The target is a flavodoxin domain-containing protein from Fibrobacter.

Target sequence: MNSIIIYGSRYGSTKRYAERLAEITGLKAVFYTDVKNVADYDRVVYLGALCAGGVMGLKKTVCGLSASQELFVATVGLADPTDAENVNHIRGCIKKQVPASHYDESKIFHLRGAIDYTPMANKSTS

Starting nanobody, numbered sequentially along the chain: QVQLQESGGGLVQPGGSLRLSCAASGTIFVLLIAGWYRQAPGKERELVASIDLLDNTEYAESVEGRFTISRDNVKNTLYLQMNSLKPEDTAMYYCRDISSGSWGQGTQVTVSS

All structures and binding effects here are computed estimates that only experiments could confirm.

Trial 1. How does I33Y/L53Q/E58V compare with the starting binder, the first incumbent?

Result: Predicted affinity decreases. In the incumbent, I33 in CDR1 rests against target L111, while L53 in CDR2 lies on target Y17 and R20, making a backbone hydrogen bond with the latter. E58 has no lasting contact. The variant cannot be placed reliably, so the cause is unclear. As after every decrease, the incumbent stays.

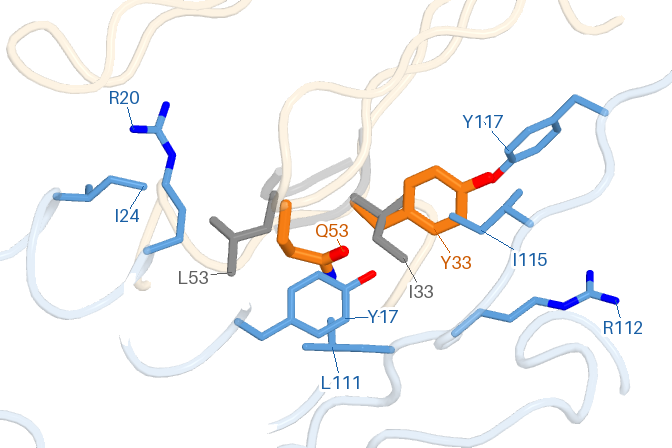
L53Q and I33Y on the earlier pose near target Y17, R20 and L111, with old side chains gray, new ones orange and target residues blue. Throughout, dashed lines are the polar contacts of just the one model drawn; the description keeps to bonds found in a majority of the models.

Trial 2. What does L32V/Y59T/S99T do?

Result: Predicted affinity decreases sharply. Binder L32 in CDR1 originally touches target L111, S99 in CDR3 hydrogen-bonds backbone to backbone with target H110, and Y59 has no regular partner. Branching close to the backbone might disturb positions 32 and 99, but the variant's placement is too uncertain to tell.

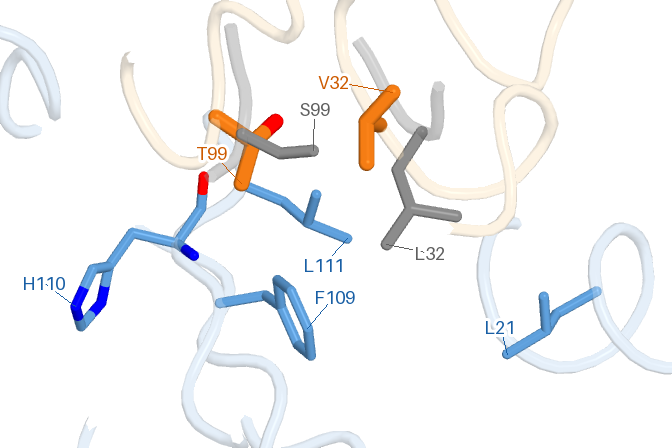
S99T and L32V, overlaid on the earlier pose beside target F109, H110 and L111.

Trial 3. How does I28P/F29L/L54I fare?

Result: There is a large decrease in predicted affinity, and no dependable pose. In the incumbent's CDR1, I28 only grazes the target, but F29 sits among hydrophobic target residues L21, V45, F72 and F109, a patch leucine may cover less well. In CDR2, L54 lies along target helix residues R16, Y17 and R20.

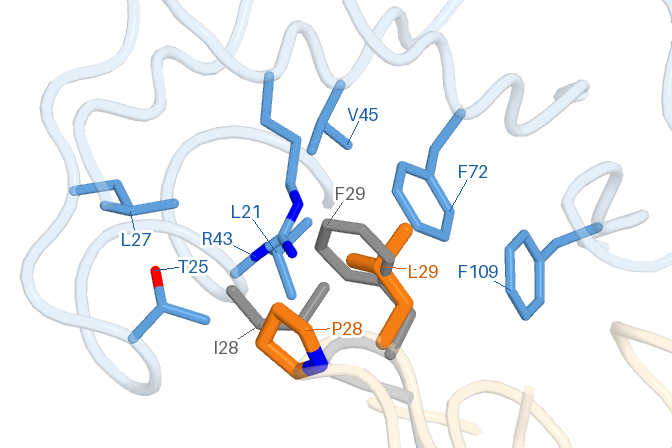
F29L and I28P with target L21, V45, F72 and F109.

Trial 4. What follows from L32V/D52Y/Y59R?

Result: Predicted affinity decreases steeply. The mutations shorten binder L32, which touches target L111, and put a bulky ring in place of CDR2's D52, which brushes target Y17. Y59 has no persistent contact to lose. Without a trustworthy pose, the loss cannot be assigned.

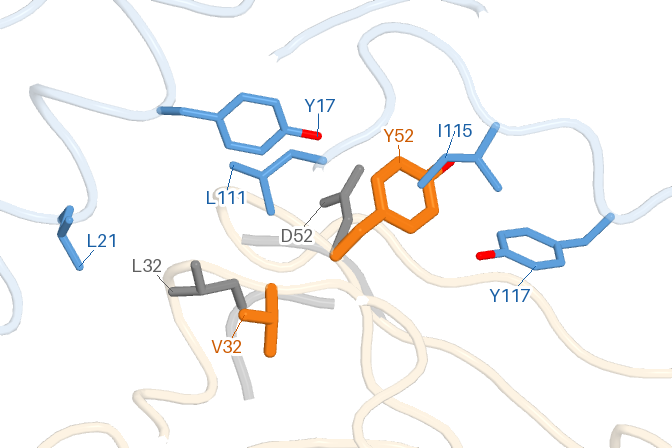
L32V and D52Y, superimposed on the earlier pose near target Y17 and L111.

Trial 5. What happens with L53V/L54F/D55G in CDR2?

Result: Predicted affinity decreases. Both binder leucines normally rest on the target helix at Y17 and R20, and D55 forms a salt bridge with target R20. Glycine cannot supply that charge, a plausible cost, though the new arrangement is unresolved.

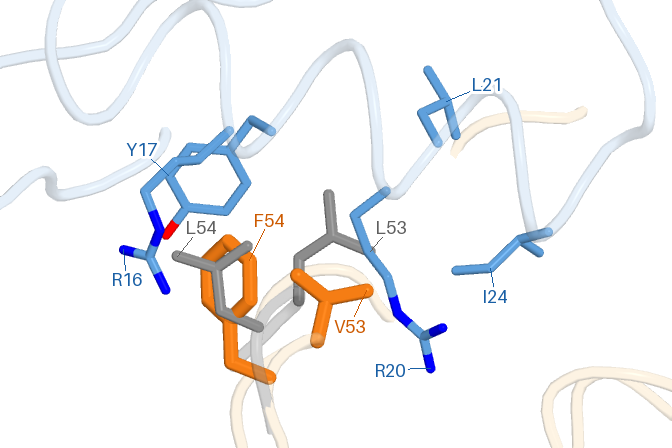
L53V and L54F beside target R16, Y17 and R20.

Trial 6. Where does T27I/F29L/S100F leave the design?

Result: Its predicted affinity decreases. The incumbent sets T27 of CDR1 against target F72, S100 of CDR3 against target F109, and F29 against both. Greasier side chains at 27 and 100 might seem to suit these rings, but they accompany the loss of F29's own ring, and no convincing pose emerges.

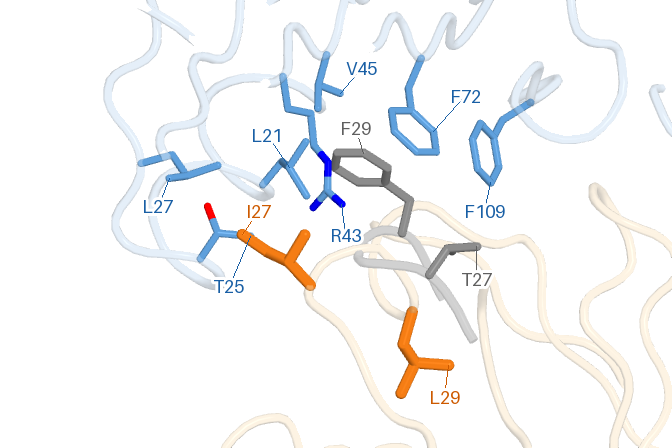
F29L and T27I near target V45, F72 and F109.

Trial 7. What is the effect of F29L/I33P/L53F?

Result: A large decrease in affinity is predicted. Binder F29, I33 and L53 each supply nonpolar contact in the incumbent, around target F72, L111 and Y17 respectively. Proline could also distort CDR1, although the variant's uncertain position leaves this a guess.

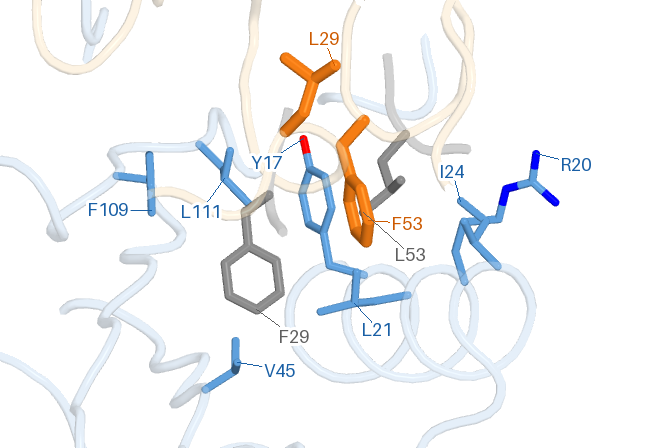
L53F and F29L with target Y17, R20, L21 and F109.

Trial 8. How does I33D/R96L/S99D perform?

Result: Predicted affinity decreases. Binder D33 trades contact with target L111 for a salt bridge and a hydrogen bond to target R112. In CDR3, D99 loses the backbone bond to target H110, and L96 gives up a faint touch on target T82. Binder T27 and S100 also leave target F72 and F109. These losses seem to outweigh the new charge pair.

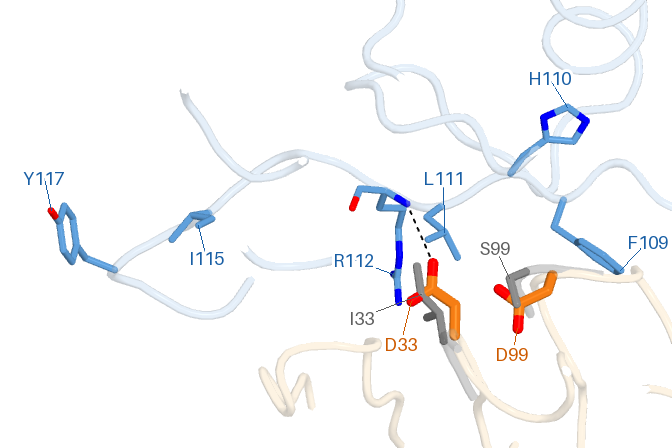
I33D and S99D beside target H110, L111 and R112.

Trial 9. What comes of I33Y/A34V/L54A?

Result: Predicted affinity increases, and this variant becomes the incumbent. Binder Y33 keeps contact with target L111 and extends to target P81 and R112, whose proline ring and long side chain can suit an aromatic face. A54 retains only target Y17, and position 34 still has no regular partner. Binder F29 exchanges target F109 for R43. Tyrosine's reach is a plausible explanation, but I33Y also appears in trial 1, so its companions matter.

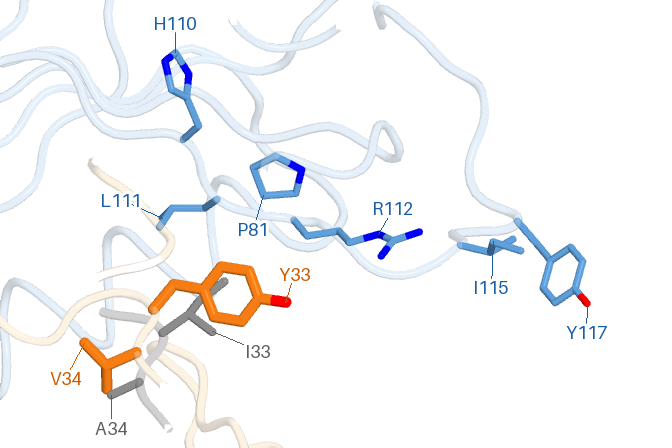
I33Y and A34V near target P81, L111 and R112.

Trial 10. How does A54P/D55V/S100K compare with the incumbent?

Result: Predicted affinity decreases greatly, with no reliable placement. Binder A54 and S100 previously touch target Y17 and F109. Valine removes the charge that pairs D55 with target R20, and proline may strain CDR2. Either could contribute.

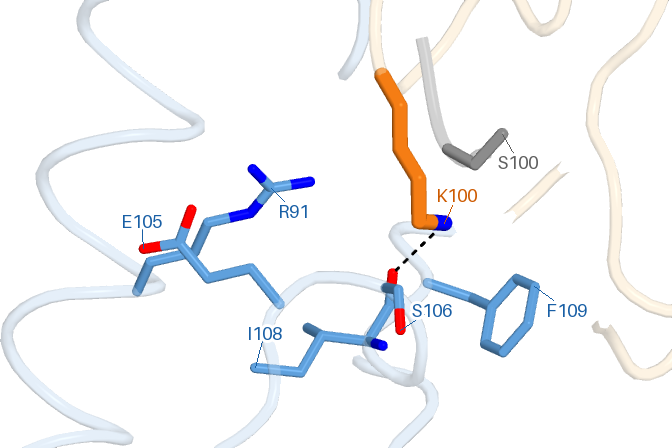
S100K among target R91, E105, S106, I108 and F109.

Trial 11. What does F29E/D52L/D55G bring?

Result: It brings a steep decrease in predicted affinity. Glutamate introduces a charge where binder F29 meets target L21, R43, V45 and F72, a mostly nonpolar patch. The other mutations remove the side chains that hydrogen-bond to target Y17 (D52) and pair with target R20 (D55). All could hurt, but the pose is too doubtful to separate them.

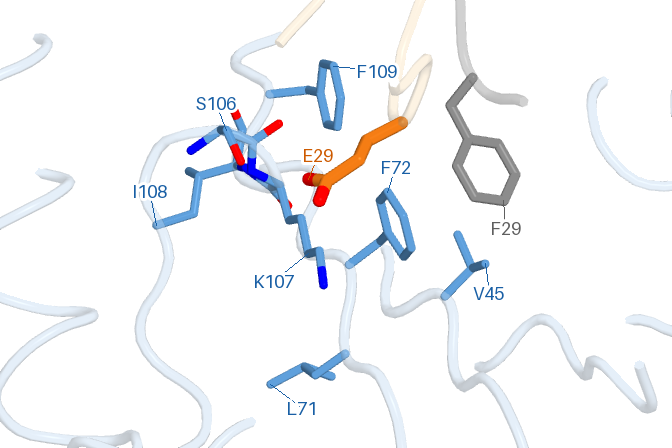
F29E, laid onto the earlier pose near target V45, F72 and F109.

Trial 12. How does the binder respond to Y33R/A54M/I98V?

Result: Predicted affinity decreases. Binder R33 holds none of tyrosine's contacts, perhaps because it is unwelcome near the positive target R112. M54 adds target R20 to Y17, while V98 loses CDR3's light touches around target P81. The binder shifts: its F29 leaves target L21, R43 and V45, and new contacts from its I28, V30 and L31 apparently fail to compensate.

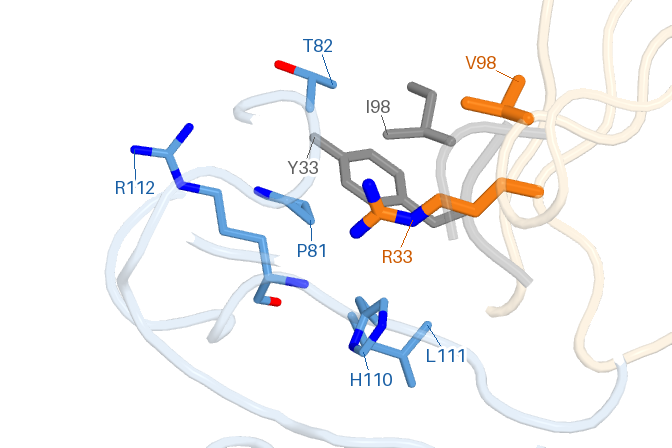
Y33R and I98V beside target P81, L111 and R112.

Trial 13. What happens with F29E/Y33T/R96K?

Result: Predicted affinity decreases sharply. Binder E29 no longer engages the hydrophobic patch, T33 merely skims target L111, and K96 grazes target T82 as arginine did. Binder I28 and V30 take over parts of the patch, but these smaller side chains probably cannot make up for the lost aromatic rings.

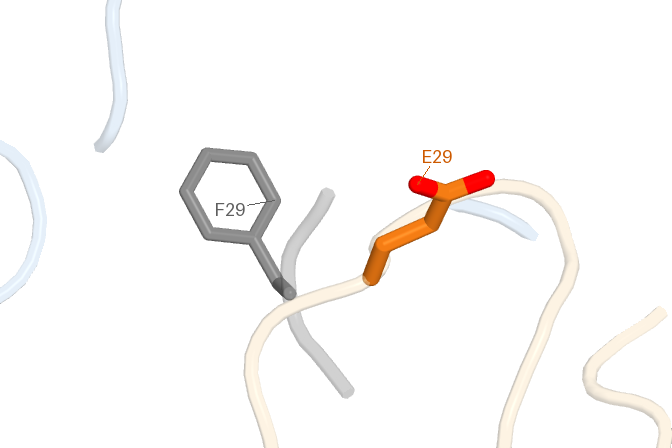
F29E, with the old binder laid onto the new pose and no target residue near enough to draw.

Trial 14. How does Y33R/D52E/A54V fare?

Result: A large decrease in predicted affinity follows. The variant gives up the binder ring spanning target P81, L111 and R112, and enlarges both D52 and A54 beside target Y17. Longer glutamate might misalign the hydrogen bond there, but no credible pose is available to check.

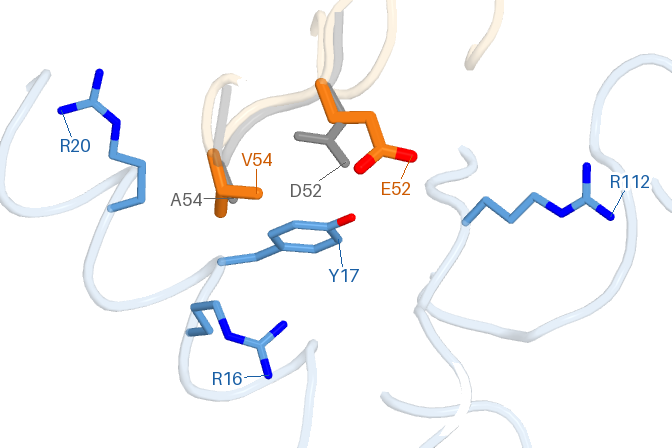
A54V and D52E, overlaid on the earlier pose near target R16, Y17 and R20.

Trial 15. What is the effect of F29W/L32M/S100Q?

Result: Predicted affinity increases, making this the new incumbent. Binder W29 keeps target R43, V45 and F72, adds T25, L27 and F109, and releases L21. Flexible M32, whose predecessor touches target F109, also reaches target L21 and L111. Q100 stays against target F109 and hydrogen-bonds to the backbone of target S106 and I108, which serine may be too short to reach.

Elsewhere, binder V30 and R96 settle against target I24 and T82, while L53 loses its backbone bond to target R20. Wider nonpolar coverage and the added hydrogen bonds could both help, and no mutation is tested alone.

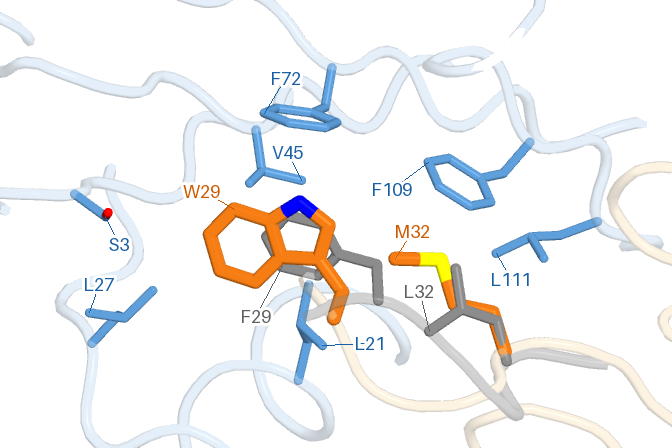
F29W and L32M among target L21, L27, V45, F72, F109 and L111.

Trial 16. Where does I28H/L53D/S99R lead?

Result: Predicted affinity decreases steeply. In the incumbent, I28 leans on target R43 and F72, L53 on target Y17, R20 and L21, and S99 adjoins target F109 and H110. Aspartate at 53 could pair with target R20 but would sacrifice nonpolar surface. The variant's placement is too uncertain to confirm a cause.

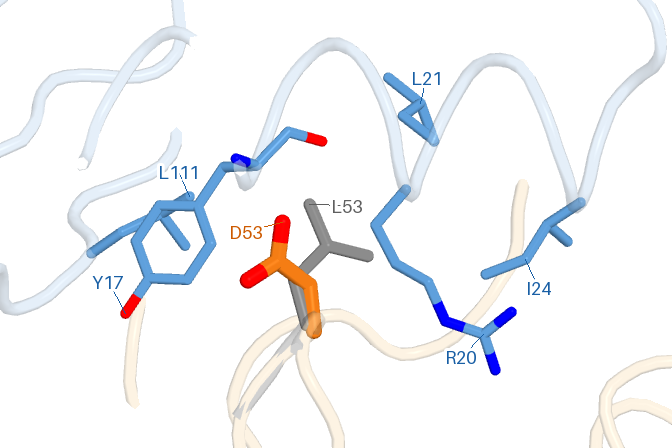
L53D, superimposed on the earlier pose beside target Y17, R20 and L21.

Trial 17. What does Y33H/L53I/D55N do?

Result: The decrease in predicted affinity is large. Binder H33 only brushes target L111, losing P81 and R112, and neutral N55 forfeits the salt bridge to target R20. I53 keeps leucine's partners and adds target I24, which binder V30 releases. W29 and M32 gain target L21 and A74 respectively, so the losses at 33 and 55 are the likelier causes.

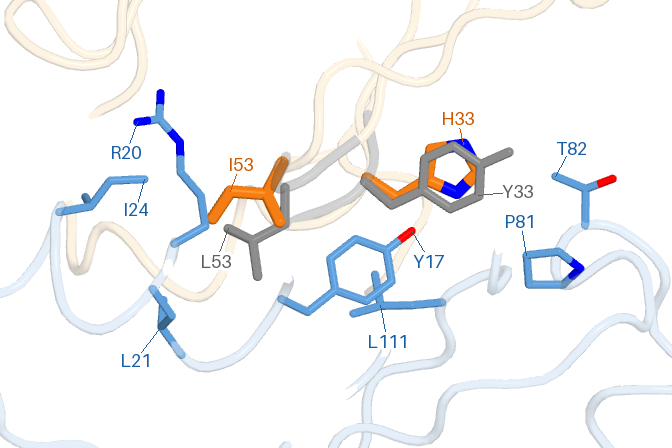
L53I and Y33H with target Y17, R20, I24, P81 and L111.

Trial 18. How does I28V/Y33I/S99R perform?

Result: Predicted affinity decreases greatly. Binder I33 loses tyrosine's partners and just grazes target H110. R99 touches H110 without the backbone bond and approaches target R91, where like charges may repel. As the binder shifts, V28 exchanges target R43 for V45, and W29 leaves target L27, V45 and F72. Fresh contacts from binder T27 and L31 seem insufficient.

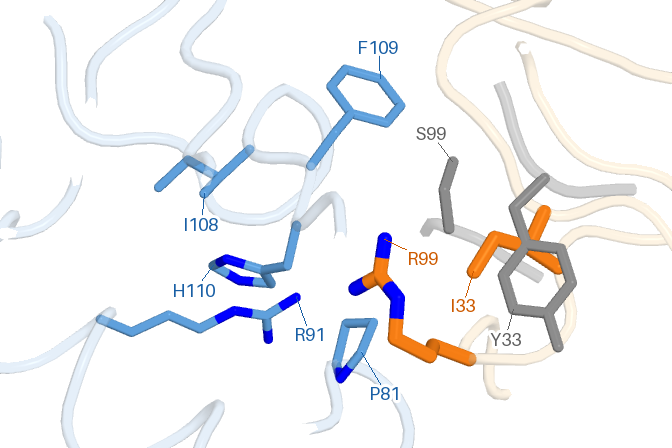
S99R and Y33I near target P81, R91 and H110, with the old binder laid onto the new pose.

Trial 19. What follows from Y33D/L53I/S99G?

Result: Predicted affinity decreases. Binder D33 touches only target L111, without the salt bridge seen in trial 8. I53 keeps leucine's partners and restores the backbone bond to target R20. G99 preserves the bond to target H110, which needs no side chain, but leaves target F109. Binder M32 and D52 also lose packing against target L21 and Y17. The reduced coverage probably explains the decrease.

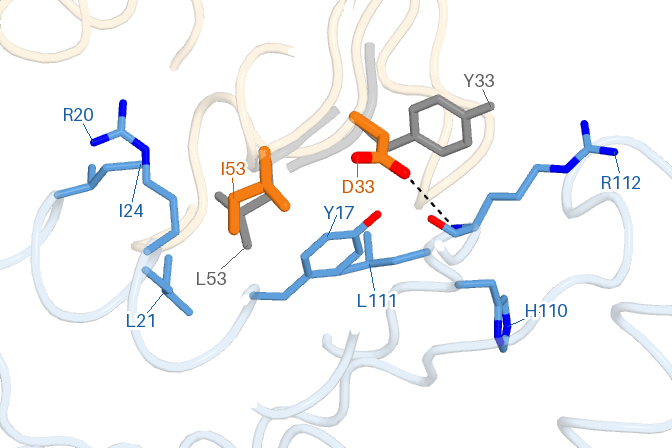
L53I and Y33D beside target Y17, R20, L111 and R112.

The best design is the incumbent from trial 15, carrying F29W/L32M/I33Y/A34V/L54A/S100Q. Its predicted affinity is far higher than the starting binder's, and its interface is modelled with confidence.

Final sequence: QVQLQESGGGLVQPGGSLRLSCAASGTIWVLMYVGWYRQAPGKERELVASIDLADNTEYAESVEGRFTISRDNVKNTLYLQMNSLKPEDTAMYYCRDISQGSWGQGTQVTVSS

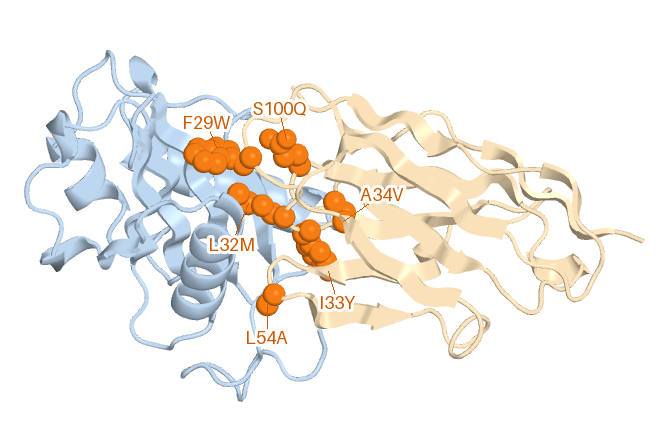
The final complex, with the target pale blue, the binder pale orange and side chains that differ from the start as orange spheres.

For this target, the predictions favor broad nonpolar coverage from CDR1: a large aromatic at binder position 29 over target V45, F72 and F109, methionine at 32 reaching target L21 and L111, and tyrosine at 33 spanning target P81, L111 and R112. In CDR2, they favor D52 hydrogen-bonded to target Y17, a nonpolar residue such as leucine at 53, and D55 paired with target R20, while alanine suffices at 54. In CDR3, they favor serine at 99, with its backbone bond to target H110, and glutamine at 100 reaching the backbone of target S106 and I108.

The predictions disfavor variants that shrink or charge position 29, replace the tyrosine at 33, remove the charge at 55, or put a charge at 99. Because every trial combines mutations, these preferences are inferences from recurring patterns and modelled contacts.